# Side-chain replacements in a minibinder against a predicted acetyltransferase

The target is a predicted acetyltransferase from Eubacteriales.

Target sequence: MEEIILVFPKEELEVRAMEFKKEFLDCGERIINGSFKLDYVDDYAEWLKIIRNNLKKETVNPKWVVSTTFFAVRKSDNKIIGIVNLRHYLNDFYKNSGHIGYSVRPSERRKGYASEILRQILEYAREKGLTEVCVVCKKENEASRKTILKNGGILSRTFKDEGEEHEAFYINTKKH

Starting binder sequence: SIVKEILEALEAEVKAFDEKLSENLPFGSKASDEGDDGSTEGRIILIKHELMSRIRTYRRLYEEEQQ

All structures and outcomes here come from computed models judged at the interface, not from measurements.

## Design 1: S32G

Binder loop residue S32 rests against target N33 and pairs its backbone with that of target Y102. Replacing it with glycine is predicted to boost binding, and this design becomes the template, the basis for further comparison.

G32 keeps the pairing and adds a backbone hydrogen bond to target N33, while binder D33 gains a salt bridge to target R109. Glycine's small size and flexibility may let the loop settle more comfortably.

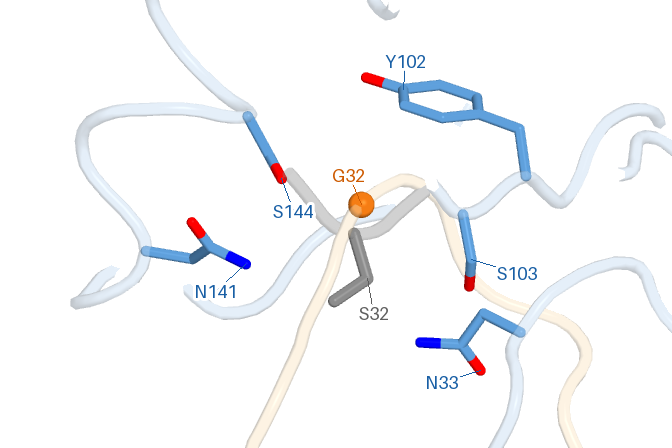
S32G near target N33 and Y102, with the old side chain gray, the new residue orange and target residues blue. These views use one predicted model apiece and draw its polar contacts as dashes; a bond that most other predictions lack is treated as absent in the text.

## Design 2: K30S

Binder K30 lies against target V136 and H166, hydrogen bonds to H166, and holds target N33 and Y102 through its backbone. With serine, predicted affinity is far lower.

S30 only grazes the target, and even the backbone bonds disappear. A side chain long enough to reach H166 probably helps seat the main chain.

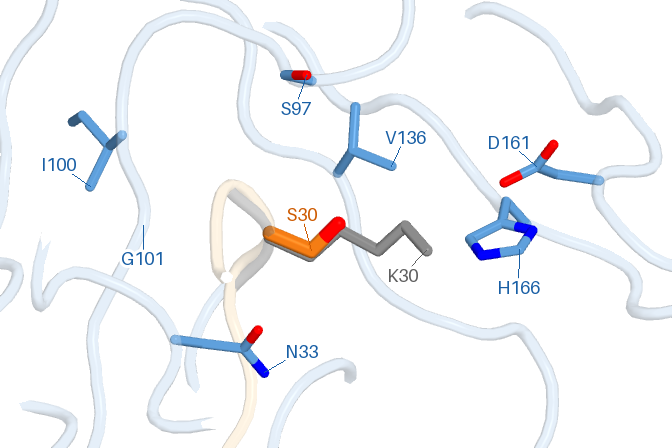
K30S beside target N33, V136 and H166.

## Design 3: G35R+D37Y+K48P

Binder G35 skims target E29, binder D37 has no consistent partner, and K48, in the binder's second helix, leans on target Y40. The predicted effect is strongly negative.

The model cannot place this binder reliably, so there are no new contacts to read. Proline may disrupt the helix, but the bulky loop replacements could also be responsible.

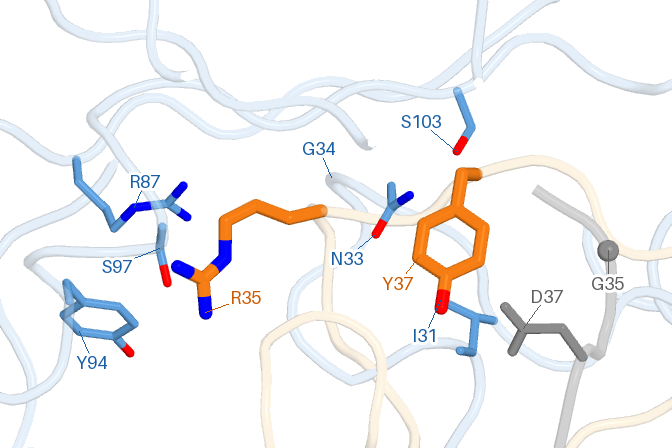
D37Y and G35R laid onto the template's pose, near target I31, N33 and R87.

## Design 4: S22D+K30Y+G35S

Binder S22 hydrogen bonds to target K37 and touches target Y40. In the binder loop, K30 lies on target V136 and H166, and G35 brushes target E29. The combination is superior by the score and becomes the template.

D22 forms a salt bridge with target K37 and contacts target W64. Y30 preserves the lysine's packing and backbone bonds, while S35 finds no lasting partner. Both the charge pair and the ring are plausible contributors, but their effects cannot be separated.

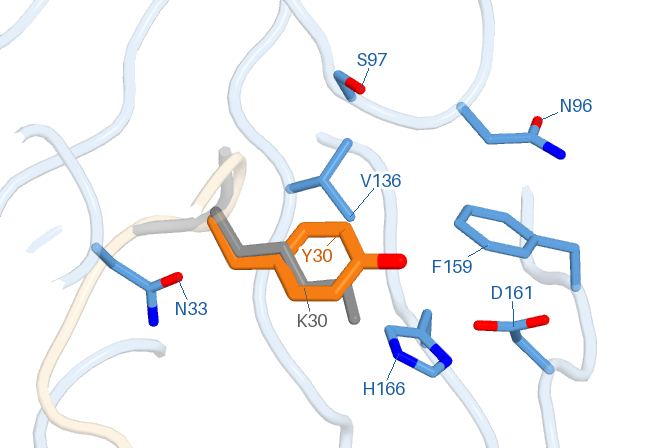
K30Y among target V136, F159 and H166.

## Design 5: E34T

Binder E34 touches target I31, hydrogen bonds to target N33 and forms a salt bridge with target K138. Threonine leaves predicted affinity about the same, so the template keeps E34.

T34 retains only packing against K138. The glutamate's polar bonds may do little more than repay the cost of shedding water.

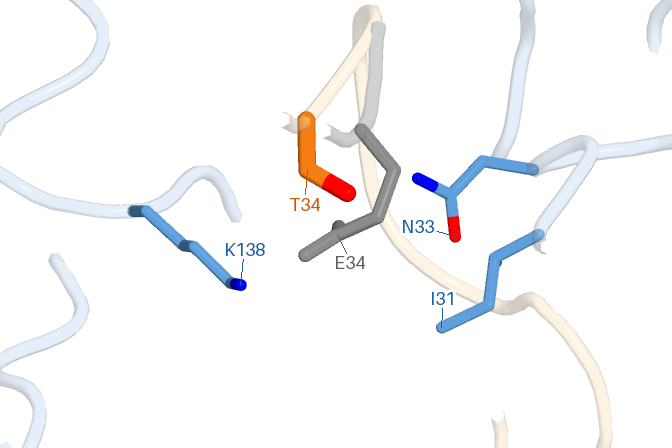
E34T beside target I31, N33 and K138.

## Design 6: L25P+F27Y

Binder L25 grazes target F93, and binder F27 sits against target K37 and Y40. By the model, this design is much less likely to bind.

P25 now contacts F93, but binder P26 loses that contact, and Y27 has no stable partner. Consecutive prolines may distort the loop, or the added hydroxyl may fit poorly.

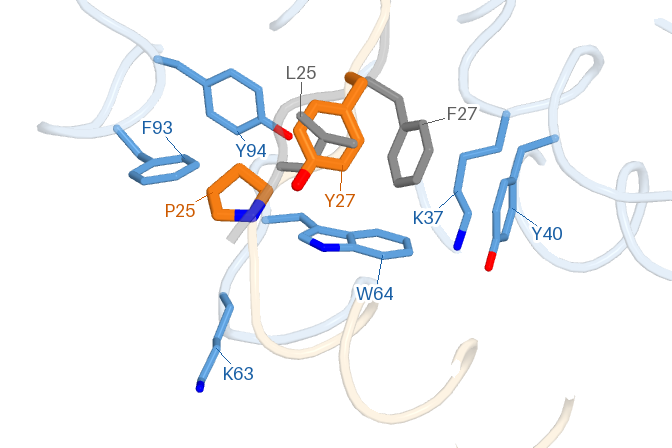
L25P and F27Y near target K37, Y40 and F93.

## Design 7: E34R+D36S+L46R

Binder E34 engages target I31, N33 and K138, binder D36 has no regular contact, and binder L46 rests on target R30. The predicted effect is neutral, and the template stands.

R34 turns to target E29, S36 makes only glancing contact, and R46 stays against R30 despite their like charges. These positions may be exposed enough for their side chains to adjust.

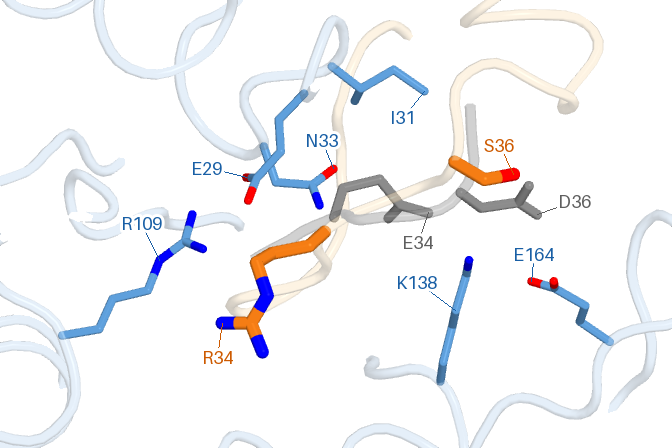
E34R and D36S near target E29, I31 and K138.

## Design 8: L25F+D37N

Binder L25 lightly touches target F93, and in this template binder D37 forms a salt bridge with target R30. Predicted affinity is higher, and both replacements enter the template.

F25 still only brushes F93. N37 lies against R30 and hydrogen bonds to the backbones of target G28 and R30, while binder F17 and I44 gain contact with target Y40. Unlike aspartate, asparagine can donate side-chain hydrogen bonds, which may suit this target loop, although F25 could contribute too.

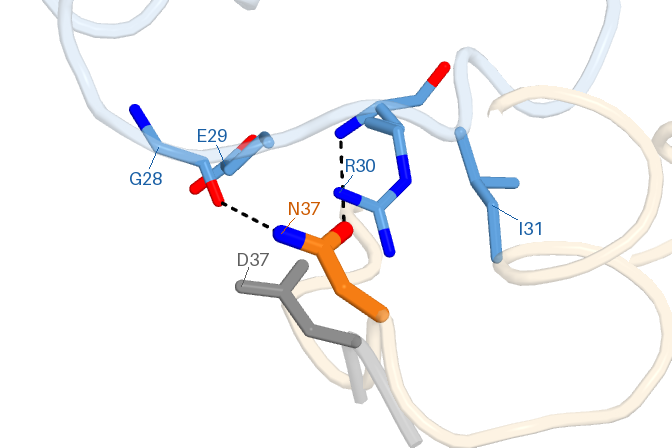
D37N beside target G28, E29 and R30.

## Design 9: D33N+E41A+I44V

Binder D33 forms a salt bridge with target R109 and hydrogen bonds with target V104 and N141. Binder E41 touches target I31 near the like-charged target D39, and binder I44 meets target Y40. By the score, this design roughly equals the template, which is retained.

Binder N33 keeps the hydrogen bonds without the salt bridge, A41 still reaches I31, and V44 nearly loses Y40. Relief of repulsion may offset the losses, or each change may matter little.

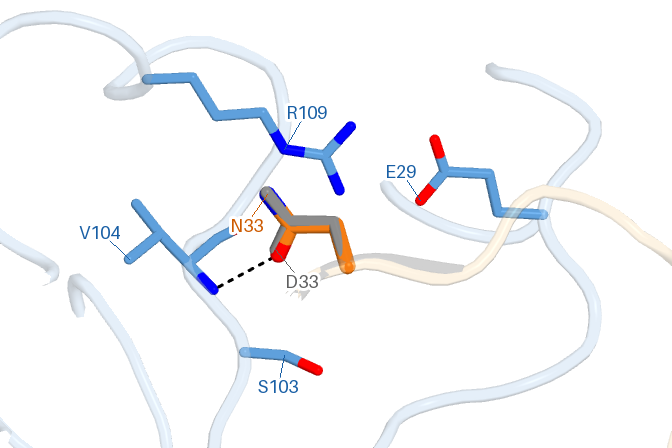
D33N near target V104 and R109.

## Design 10: P26K+S29D+E34Q

Binder P26 lies on target F93 and Y94, binder S29 hydrogen bonds with target R87 and S97, and binder E34 contacts target I31 and K138. These replacements are predicted to diminish binding sharply.

The new residues keep much the same neighbours, although Q34 cannot form the salt bridge. Elsewhere, binder F17 loses target Y40 and binder T40 loses target E162. Local contacts explain little here; losing proline's rigidity or partly burying a charge at position 29 may be costly.

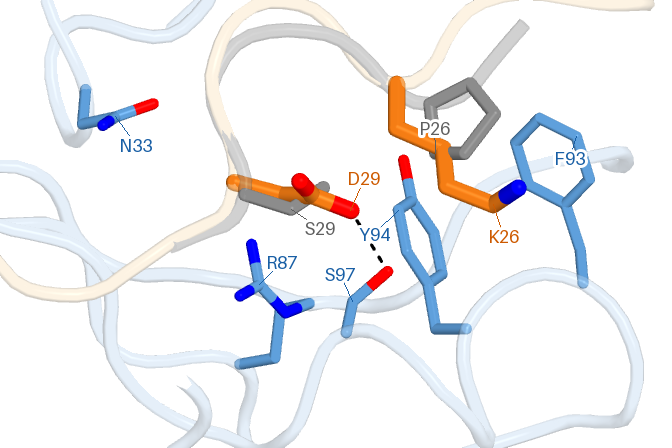
S29D and P26K with target R87, F93, Y94 and S97.

## Design 11: F27E+G32N

Binder F27 rests on target K37 and Y40, while the backbone of binder G32 bonds to target N33 and Y102. The result is far inferior by the score.

No dependable bound arrangement emerges. Since glycine already outperforms serine at position 32, asparagine may crowd the site, though exchanging a ring for a charge at 27 could also hurt.

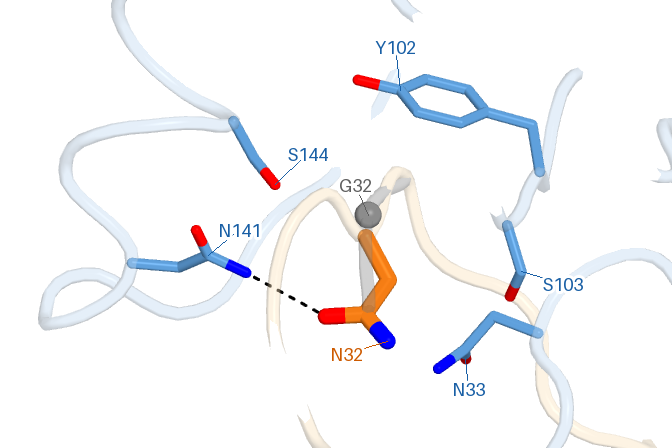
G32N among target N33, Y102 and N141.

## Design 12: K20F+L21V+D33N

Binder K20 has no persistent contact, binder L21 touches target Y40, and binder D33 engages target V104, R109 and N141. The predicted effect is positive, making this the template.

F20 remains unengaged, V21 keeps Y40, and binder N33 trades the R109 salt bridge for a hydrogen bond. Binder A31 gains target I148, while binder F27 and I44 lose their packing. The contacts offer no clear explanation, and D33N also appears in the neutral design 9, so it cannot simply take the credit.

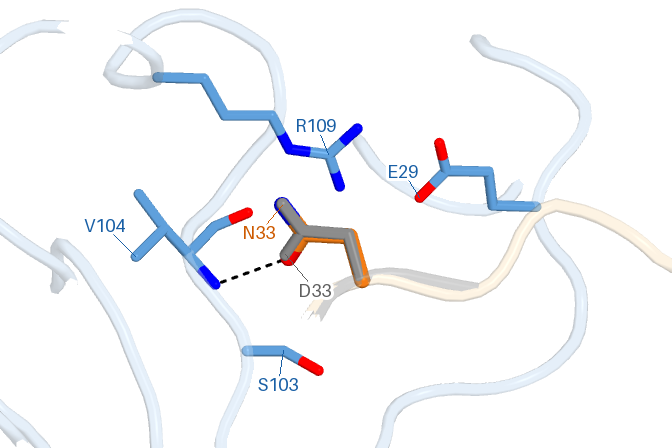
D33N alongside target S103, V104 and R109.

## Design 13: V21W+T40Y

Binder V21 sits against target Y40, and binder T40 hydrogen bonds to target E162 through both side chain and backbone. Predicted affinity is much lower.

W21 still touches target Y40, but the new binder tyrosine loses E162 and finds no substitute. Those lost bonds, or tryptophan's bulk shifting the first helix, may account for the drop.

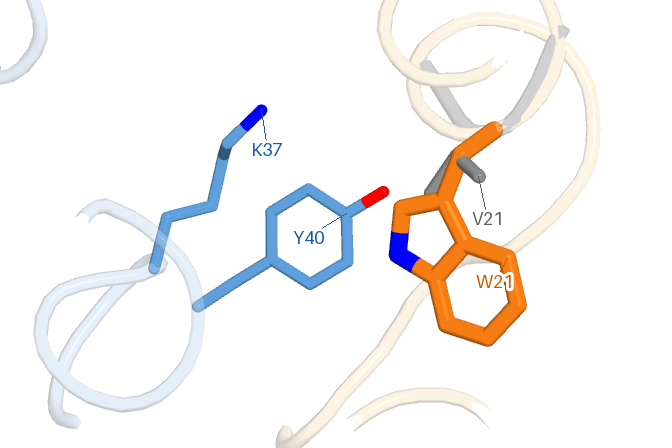
V21W beside target K37 and Y40.

## Design 14: S29G+Y30F

Binder S29 bonds with target R87 and S97, while binder Y30 lies on target V136 and H166 and pairs with the backbone of target Y102. The model finds binding about equally likely, so the template is unchanged.

G29 bonds to target N33 instead, and F30 keeps the tyrosine's contacts while adding target N33 and S97. This suggests that the ring at position 30 matters more than its hydroxyl.

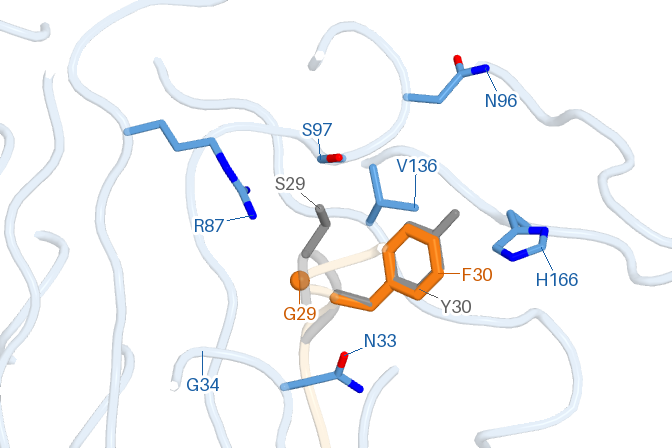
S29G and Y30F near target S97, V136 and H166.

## Design 15: S29Y+N37K+T40R

All three binder residues make hydrogen bonds: S29 with target R87 and S97, N37 with target G28 and R30, and T40 with target E162. Replacing them is predicted to diminish binding.

Y29 reaches target F36 and D39, and R40 forms salt bridges with target D161 and E162. However, the new lysine at 37 has no settled contact, and binder G28 loses its backbone pairing with target G34. These losses may outweigh the added charge pairs.

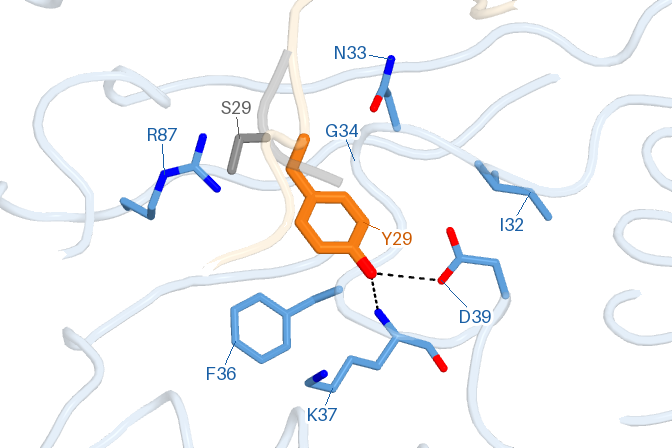
S29Y among target N33, F36, K37 and D39.

## Design 16: F25I+A31H+N37E

Binder F25 skims target F93, and binder N37 holds target G28 and R30. Binder A31 nestles against target Y102 and I148, with backbone bonds to target V136 and S144. The design is inferior by the score.

I25 remains peripheral and E37 loses its hold. H31 adds packing with target L118, V135 and T147, yet binder Y30 loses its backbone pairing with Y102. Histidine may fill the pocket at the expense of loop alignment, though the loss at 37 could equally explain the result.

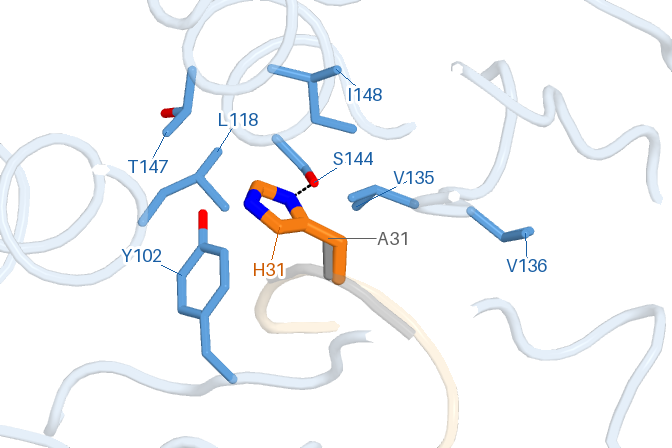
A31H among target Y102, L118, V135 and I148.

## Design 17: D22L+Y30L+E41D

Binder D22 forms a salt bridge with target K37 and touches target W64. Binder Y30 covers target V136 and H166, and binder E41 meets target I31. The predicted effect is large and negative.

L22 lies against target K37, I50 and W64 without the charge pair. L30 keeps V136 but exchanges H166 for target K138, and D41 still touches I31. Losing H166 echoes K30S and may matter, as may the missing salt bridge.

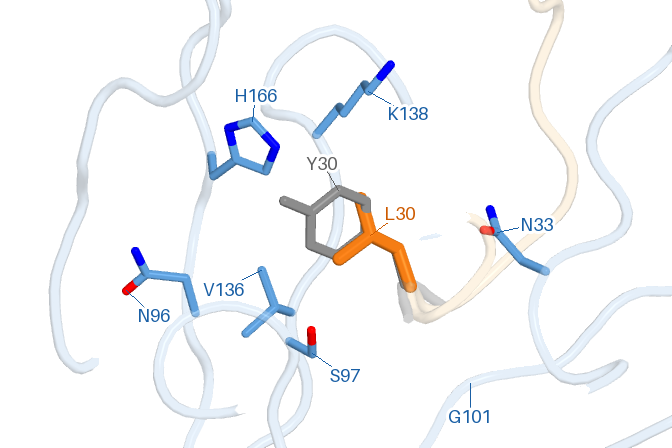
Y30L near target V136, K138 and H166.

## The resulting binder

The best overall is design 12, carrying K20F+L21V+S22D+L25F+K30Y+S32G+D33N+G35S+D37N. Its predicted affinity is far higher than that of the starting binder, and its interface is modelled with confidence.

Final sequence: SIVKEILEALEAEVKAFDEFVDENFPFGSYAGNESDNGSTEGRIILIKHELMSRIRTYRRLYEEEQQ

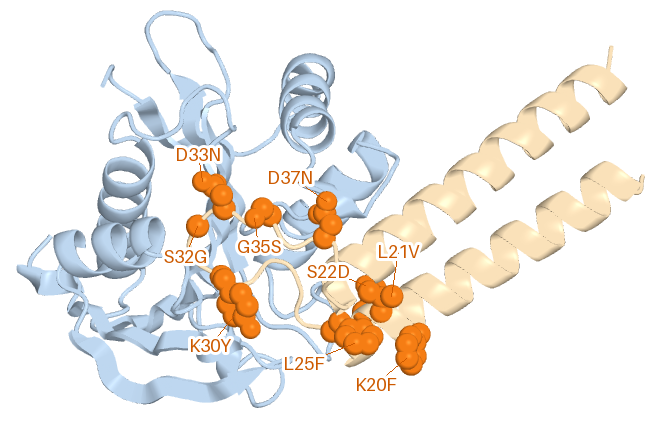
The final complex, with the target pale blue, the binder pale orange and side chains that differ from the start as orange spheres.

## What this target wants from a binder

The predictions favor a loop at binder positions 28 to 33 whose backbone pairs with target G34, Y102 and V136. Single replacements give the firmest lessons: glycine is preferred to serine at 32, and shrinking 30 to serine is very costly. Lysine, tyrosine and phenylalanine at 30 all reach both target V136 and H166.

The remaining evidence comes mostly from combined replacements. Favored binders have aspartate at 22 for target K37, proline at 26 against target F93 and Y94, alanine at 31, asparagine at 37 for the target backbone at G28 and R30, and threonine at 40 for target E162. Leucine or valine at binder 21 suits target Y40. Binder position 33 accepts aspartate or asparagine, and 34 appears tolerant.

The predictions caution against new prolines at binder 25 or 48, and against bulky residues at 21, 31, 32 or 40. Extra side-chain contacts appear to be a poor trade when hydrogen bonds to the target's backbone are lost.